Q: What is the target, and where is its site?

A: It is a bacterial DUF1844 domain-containing protein. The site is a helical surface with hydrophobic side chains, bordered by charged residues and loops. Every structure and binding change here is a computer prediction, with nothing measured.

Q: The target sequence is: MDEKSAGGIDFYTFVLSLASSAFVHLGDAPHPDTGLPGKPDLALAHQTIDILAMLREKTKGNLTAEEEQFIDHLLTDLRLRYVSRQGGKPE

The starting antibody Fv is: VH: EVQLVESGGGLVQPGGSLRLSCAASGFGFSFLRMNWVRQAPGKGLEWVSWIIGYPSKIYYADSVKGRFTISRDNAKNSLSLQMNSLRDEDTAVYYCARLPDRILPGFELVWGQGTTVTVSS VL: DIQMTQSPSSVSASVGDRVTITCRASQGIGKDLAWYQQKPGKAPKFLIYAANKLQSGVPSRFSGSGSGTDFTLTISSLQPEDFATYYCLQYYSDSYTFGGGTKVEIK

Predicted complex (target, then binder):
């Protein structure tokens, strides 16, 4: 598909689009609209990660095994990046 | 920061096999589209294959389809390229790379340093 | 496969020159185009993604433009470190394709 054409969005594309916002707020990805380096905003990063965690919980029992692995691995990565940006270490 | 290191290159006869490996360091490897790219001596860049773990999907260039198999081990953060039925035209430096894609075009873009495969009688 | 035609294949230029490299896709690819720099014996280096967005750390003398089928990389004032080969890459389709490269050489 070309750029955001109308039609169906799938679970992976939707979850990755939310995660891209978290990466931008962490300062790990450029803004999709401007292409400029993101200025970190850890409060918004945390909020976006919480939205993804809520989505994971609300979809419990309705995901394929592959979809579960995907969102769980993504959340793990985002949470580790978040903690690293606070200057702390997990464990 | 993501870092990629290729290994497994060498000299092999036509019809032979080699397995290339790419060790990645950094988080997020499992959900990224990862690529192999090659460059024959004195020639330009040629895309070979990509793999994404979620959803599990693989794509090959026509020139290698049926002979090469890309795979990944997310637990070891490694990418592999099994190359069978090698031909003289497969002689190249092989890079693993994180290239742009439509969903994450600017995220974690990195090239490895390359490993050399020589297919020669 | 989407063919990427790069021109010129080489250009001879002096420090300070404006250099323009073009890349043409055999079908529309929106803005799903990247530019790479490569020096002999080295891995390619990221310059531009999404046709016109500079990768962090890339000097502002590099710029990209275009959409659809016709794309341009411009170096506004060539520096000694810019003598290299430049490649475009389309990532619109599942089968990625590089252009043939443009070698920028000292005049």
């Amino acid at each position: 598909m070309d750029e955001k054409s109308a039609g169906g969005i799938d679970f992976y594309t939707f979850v990755l689009s939310l995660a891209s916002s978290a990466f931008v707020h962490l300062g790990d990805a450029p803004h999709p609209d401007t292409g400029l380096p993101g200025k970190p905003d850890l409060a918004l990063a945390h909020q976006t990660i919480d939205i993804l965690a809520m989505l994971r919980e609300k979809t419990k029992g309705n995901l394929t095994a592959e979809e579960e692995q995907f969102i769980d691995h993504l959340l793990t990565d985002l949470r580790l990046r978040y903690v690293s940006r606070q200057g702390g270490k997990p464990e | 920061e993501v870092q990629l290191v290729e290994s497994g290159g060498g000299l092999v006869q036509p019809g032979g096999s080699l397995r290339l490996s790419c060790a990645a360091s950094g988080f997020g490897f499992s959900f990224l589209r990862m690529n192999w790219v090659r460059q024959a001596p004195g020639k330009g860049l040629e895309w070979v294959s990509w793999i994404i773990g979620y959803p599990s999907k693989i794509y090959y260039a026509d020139s290698v389809k049926g002979r090469f198999t890309i795979s990944r081990d997310n637990a070891k953060n490694s990418l592999s390229l099994q190359m069978n039925s090698l031909r003289d035209e497969d002689t190249a430096v092989y890079y693993c790379a994180r290239l742009p894609d439509r969903i994450l075009p600017g995220f974690e873009l990195v090239w490895g340093q390359g490993t050399t495969v020589t297919v020669s009688s | 496969d989407i063919q990427m035609t790069q021109s010129p294949s080489s250009v001879s230029a002096s420090v300070g020159d404006r250099v323009t490299i073009t890349c043409r896709a055999s079908q529309g690819i929106g803005k799903d185009l990247a530019w790479y720099q490569q020096k002999p014996g080295k891995a390619p280096k990221f310059l531009i993604y999404a046709a016109n967005k500079l990768q962090s750390g890339v000097p502002s003398r590099f710029s990209g433009s275009g959409s659809g089928t016709d794309f341009t990389l411009t170096i506004s004032s060539l520096q000694p470190e810019d003598f290299a080969t430049y490649y475009c890459l389309q990532y619109y389709s599942d089968s990625y394709t590089f252009g043939g490269g443009t070698k920028v050489e000292i005049k």

How do they meet?

A: With each chain numbered sequentially, heavy-chain Phe31 lies against target Leu16, Phe23, Phe70, Leu74 and Asp77. Heavy-chain Ile103, Leu104 and Phe107 add packing from CDR-H3, and heavy-chain Glu108 pairs with target Arg81. This design is the first template, meaning the best so far.

Q: What does heavy-chain Ser30Leu+Pro55Tyr+Phe107Val do?

A: It underperforms the template in silico. Originally, Ser30 grazes target His73, Pro55 rests on target Tyr12, and Phe107 covers target Phe23, Asp28 and Ala29. The mutant cannot be placed reliably, so its contacts offer no explanation.

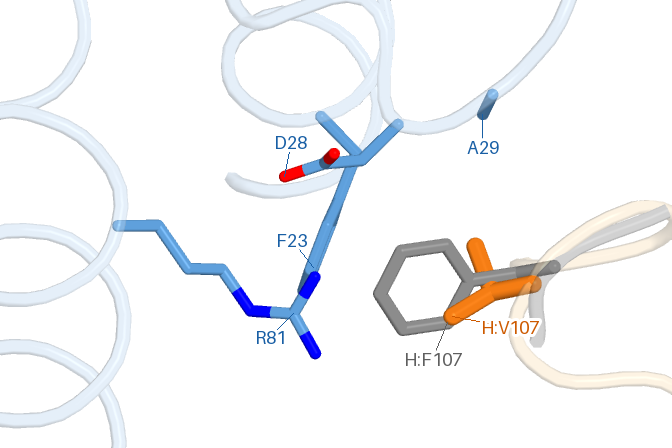
Heavy-chain Phe107Val is shown with the old side chain gray, the new one orange, and target Phe23, Asp28, Ala29 and Arg81 blue. The close-ups each come from a single predicted structure, whose polar contacts are dashed; only those that persist from model to model count as bonds in the text.

Q: And heavy-chain Ser56Arg+Arg102His+Phe107Ile?

A: This is predicted to be deleterious. In the template, Ser56 has a backbone hydrogen bond with target Glu66, while Arg102 lacks a steady partner. The new pose is again uncertain. Both mutants remove the Phe107 ring, but neither isolates it.

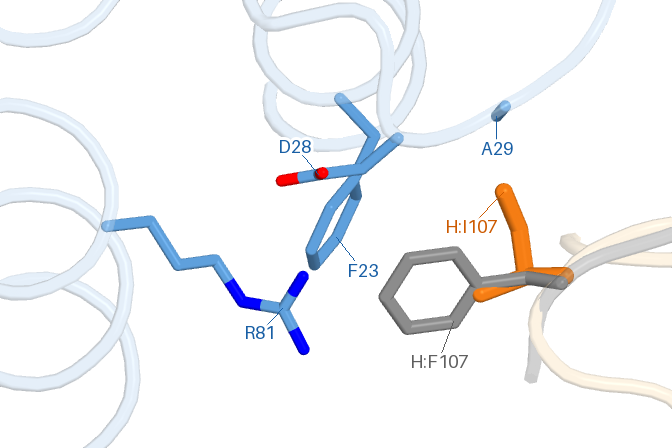
Heavy-chain Phe107Ile appears beside target Phe23, Asp28 and Ala29.

Q: What about heavy-chain Gly28Thr+Phe31Tyr+Ile52Arg?

A: It outperforms the template in silico and replaces it. In CDR-H1, Thr28 packs and hydrogen-bonds with target Asp77, where glycine offered only a backbone bond. Tyr31 keeps the ring's packing and adds hydrogen bonds to target Asp77 and, through backbone, Tyr12. In CDR-H2, where Ile52 had no stable contact, Arg52 forms a salt bridge with target Asp10 and leans on Tyr12. The pose shifts, and heavy-chain Phe27 and Tyr54 lose some packing. Better polar pairing may explain the gain, though no single edit can be credited.

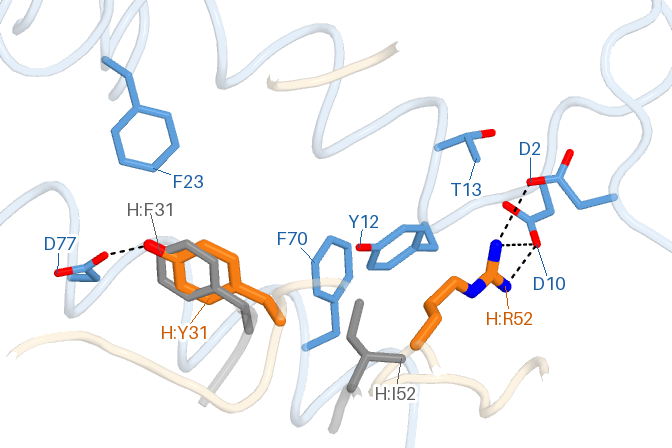
Heavy-chain Phe31Tyr and Ile52Arg are drawn with target Asp10, Tyr12, Phe70 and Asp77.

Q: How does heavy-chain Ile103Phe fare?

A: It underperforms the new template in silico. Both side chains touch target Thr13 and Leu16, so the contacts leave the result unexplained. A rigid ring may fit this helical surface less well.

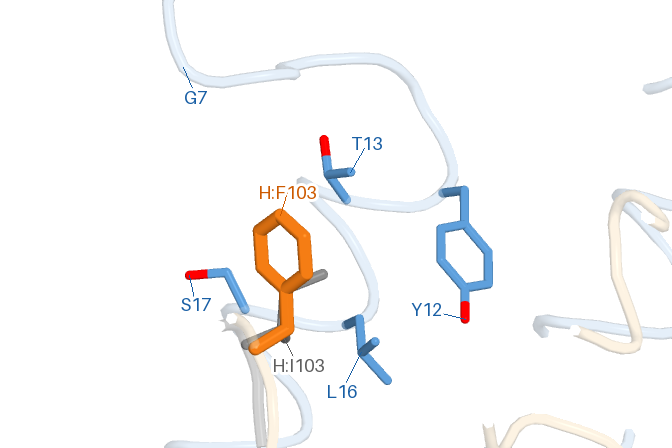
Heavy-chain Ile103Phe is shown near target Thr13, Leu16 and Ser17.

Q: And heavy-chain Ile103Thr?

A: That is also predicted to be deleterious. The smaller, more polar threonine keeps target Leu16 but loses Thr13. Together, these mutants suggest a preference for a medium-sized aliphatic side chain.

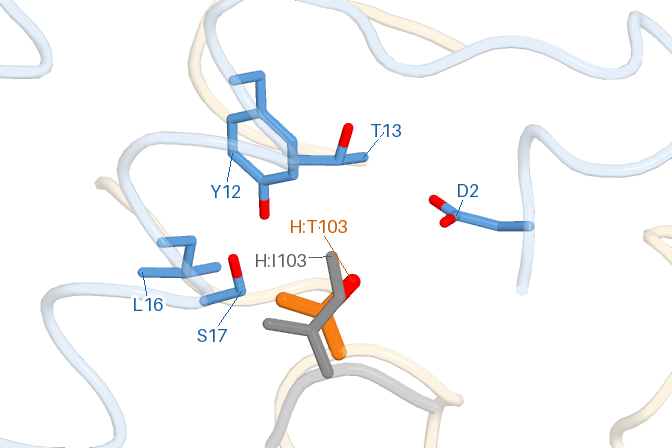
Heavy-chain Ile103Thr appears with target Thr13, Leu16 and Ser17.

Q: What happens with heavy-chain Phe107Val alone?

A: In silico, it underperforms. Valine retains target Phe23 but no longer reaches Asp28 or Ala29. Light-chain Tyr49 also loses its hydrogen bond to the target Gly35 backbone, and heavy-chain Tyr31 leaves target Leu16. The large ring probably helps by spanning helix and loop.

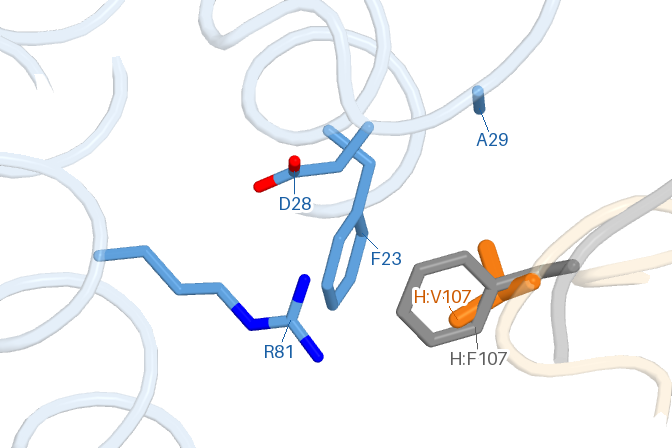
Heavy-chain Phe107Val is drawn beside target Phe23, Asp28 and Ala29.

Q: What does heavy-chain Tyr54Val do?

A: It is predicted to be beneficial and joins the template. Valine keeps tyrosine's packing against target Gln69 and Phe70 and adds His73. Heavy-chain Pro55 now meets target Phe70, heavy-chain Ser56 bonds to target Glu66, and heavy-chain Ile103 reaches target Tyr12. A compact residue may let CDR-H2 settle closer, outweighing the lost bonds from heavy-chain Thr28 and Arg52 to target Asp77 and Asp10.

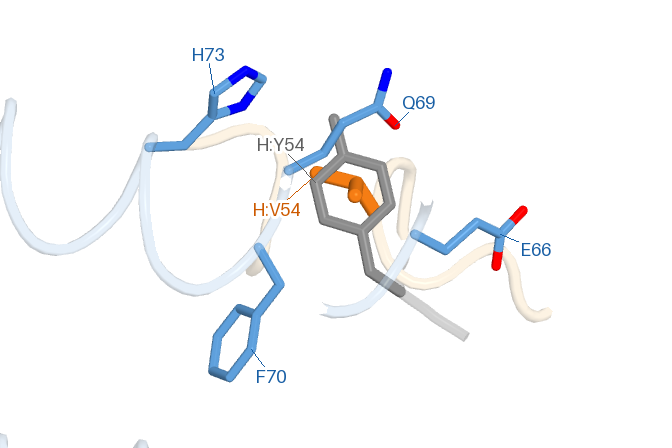
Heavy-chain Tyr54Val is shown among target Glu66, Gln69, Phe70 and His73.

Q: And heavy-chain Glu108Tyr?

A: It underperforms by a wide margin in silico. A salt bridge with target Arg81 gives way to a hydrogen bond with the target Asp28 backbone. Heavy-chain Phe107 gains target Ser20, but heavy-chain Tyr31, Ser56 and Leu104 lose contacts. A neutral hydroxyl apparently cannot replace the charge pair.

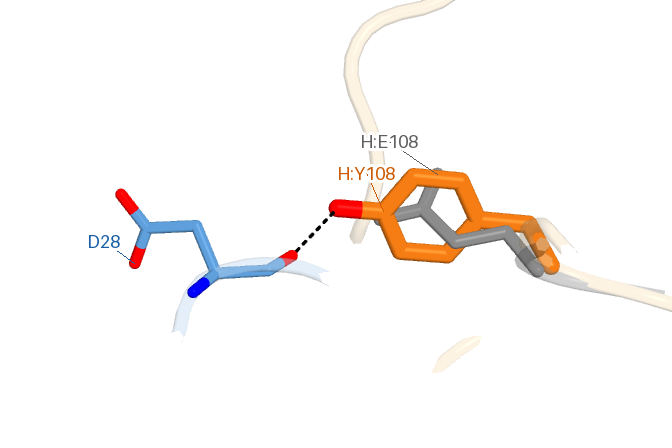
Heavy-chain Glu108Tyr appears near target Asp28, with the old binder overlaid on the new pose.

Q: What about heavy-chain Phe29Leu+Phe107Tyr with light-chain Ser56Phe?

A: The combination is predicted to be deleterious. Leu29 gives up phenylalanine's packing against target Asp77 and Arg81. Tyr107 keeps the ring's contacts and adds a hydrogen bond to target Arg81. Light-chain Phe56 rests on target Pro37, whereas serine only brushed Leu36. The added contacts seem insufficient, but the responsible edit is unclear.

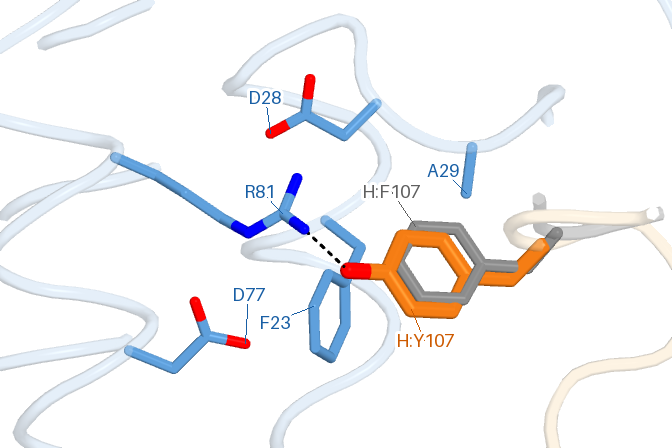
Heavy-chain Phe107Tyr is drawn with target Phe23, Asp28, Ala29 and Arg81.

Q: How does heavy-chain Arg102His do alone?

A: It underperforms in silico. In this template, Arg102 forms a salt bridge with target Asp2, which the shorter, mostly neutral histidine hardly reaches. Heavy-chain Arg52 regains target Asp10, but heavy-chain Val54 and Pro55 lose packing, so the cost may extend beyond charge.

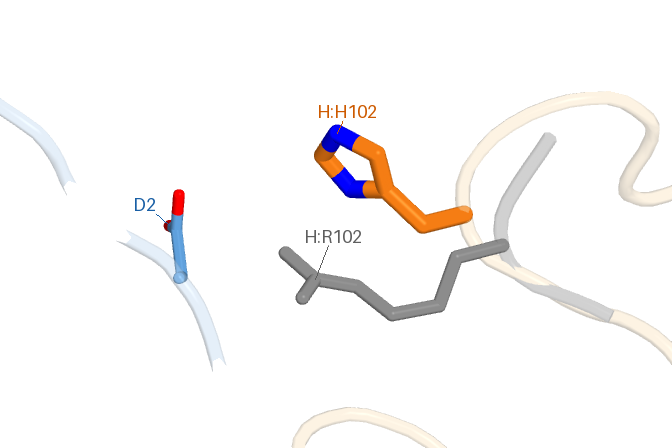
Heavy-chain Arg102His is shown beside target Asp2.

Q: And heavy-chain Ser30Gly+Arg52Ala+Val54Tyr?

A: This mutant is predicted to be strongly deleterious. Gly30 loses serine's hydrogen bond to target His73, Ala52 still touches target Tyr12, and Tyr54 keeps target Phe70 but loses Gln69 and His73. The pose moves, and heavy-chain Tyr31 and Pro55 shed packing. Undoing the earlier valine edit plausibly contributes, though its share is unknown.

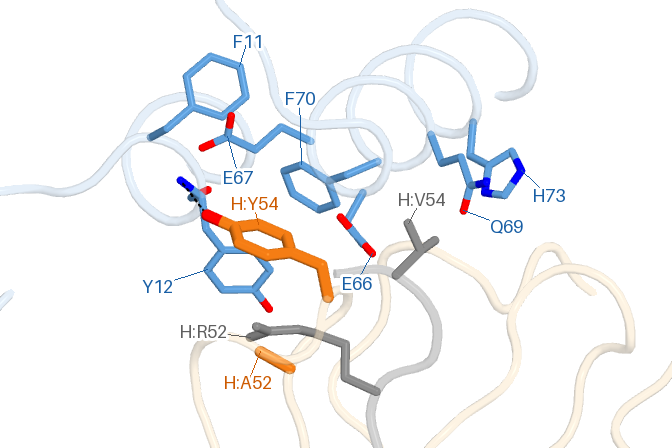
Heavy-chain Val54Tyr and Arg52Ala appear with target Tyr12, Gln69, Phe70 and His73.

Q: What does light-chain Tyr92Ser do?

A: It is predicted to be neutral, and the template stays. This CDR-L3 tyrosine only skims target Asp2, and serine has no lasting contact, so there seems little to lose.

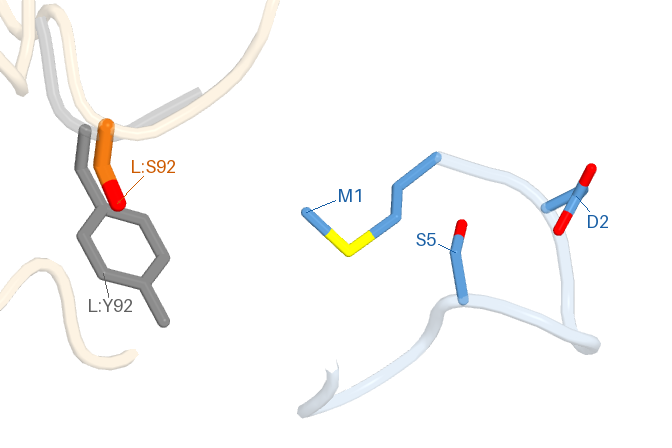
Light-chain Tyr92Ser is drawn near target Met1, Asp2 and Ser5.

Q: What about heavy-chain Tyr31Phe+Arg102Tyr with light-chain Ser56Phe?

A: It underperforms severely in silico. Phe31 stays on the hydrophobic patch but loses the hydrogen bonds to target Asp77 and Tyr12. Tyr102 trades the salt bridge with target Asp2 for packing against Lys4, and light-chain Phe56 scarcely meets target Pro37. Heavy-chain Arg33 and Arg52 gain salt bridges with target Glu3. The lost polar bonds are likely causes, but their effects cannot be separated.

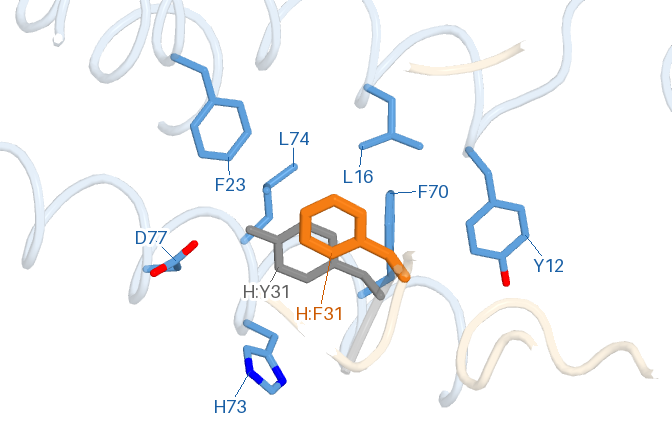
Heavy-chain Tyr31Phe is shown among target Tyr12, Leu16, Phe70 and Asp77.

Q: And heavy-chain Phe29Asn?

A: It outperforms the template in silico and is carried forward. The ring lay against target Asp77 and Arg81, whereas asparagine hydrogen-bonds to Asp77. An amide probably suits this charged edge better. The gain comes despite heavy-chain Ile103 leaving target Tyr12 and like charges approaching: heavy-chain Arg102 near target Lys4, and light-chain Asp94 near target Asp2.

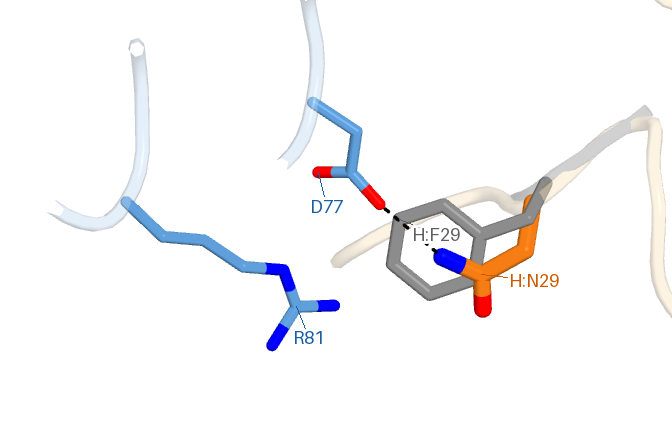
Heavy-chain Phe29Asn appears beside target Asp77 and Arg81.

Q: How does heavy-chain Arg52Trp fare?

A: The edit is predicted to be highly deleterious. In the current template, Arg52 pairs with target Glu3 and lies against Tyr12. Tryptophan loses the salt bridge and only grazes target Tyr12, Leu16 and Phe70. Heavy-chain Tyr31 loses its bond to target Tyr12, and heavy-chain Val54 leaves target Gln69 and His73, suggesting that the bulky ring unsettles its neighbours.

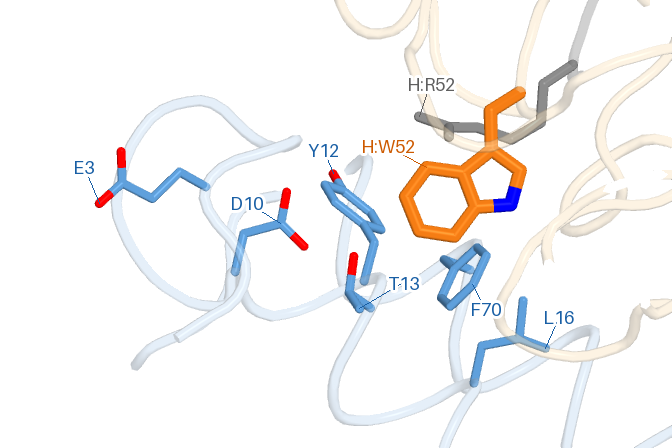
Heavy-chain Arg52Trp is drawn with target Glu3, Tyr12, Leu16 and Phe70.

Q: Which design is best overall?

A: Heavy-chain Gly28Thr+Phe29Asn+Phe31Tyr+Ile52Arg+Tyr54Val far outperforms the start in silico, with moderate confidence in its predicted interface. Its sequence is: VH: EVQLVESGGGLVQPGGSLRLSCAASGFTNSYLRMNWVRQAPGKGLEWVSWIRGVPSKIYYADSVKGRFTISRDNAKNSLSLQMNSLRDEDTAVYYCARLPDRILPGFELVWGQGTTVTVSS VL: DIQMTQSPSSVSASVGDRVTITCRASQGIGKDLAWYQQKPGKAPKFLIYAANKLQSGVPSRFSGSGSGTDFTLTISSLQPEDFATYYCLQYYSDSYTFGGGTKVEIK

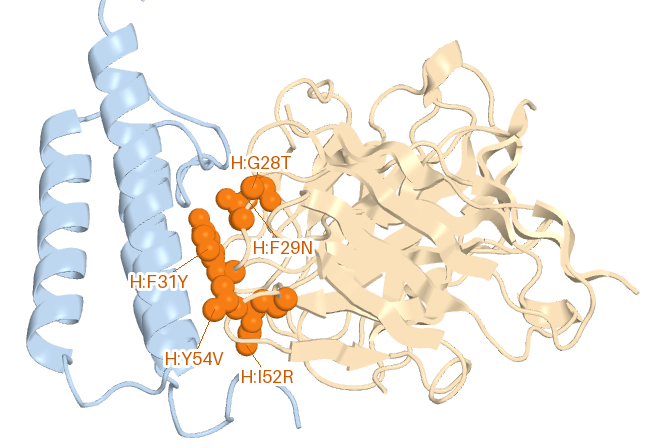
The final complex shows the target in pale blue, the binder in pale orange, and side chains changed from the start as orange spheres.

Q: What does this target want from a binder?

A: The predictions favor hydrophobic packing over target Leu16, Phe23, Phe70 and Leu74, surrounded by matched polar groups. On the heavy chain, that means tyrosine at 31 to pack and hydrogen-bond, compact valine at 54, aliphatic isoleucine at 103 and an aromatic ring at 107. Around them, the predictions favor heavy-chain Asn29 facing target Asp77, heavy-chain Glu108 facing target Arg81, and arginines at heavy-chain 52 and 102 near the target's acidic N-terminus. The case for Tyr31 rests only on combined edits.

They disfavor shrinking heavy-chain Phe107, putting phenylalanine or threonine at heavy-chain 103, and above all exchanging the charge of heavy-chain Arg52 or Glu108 for a bulky aromatic ring.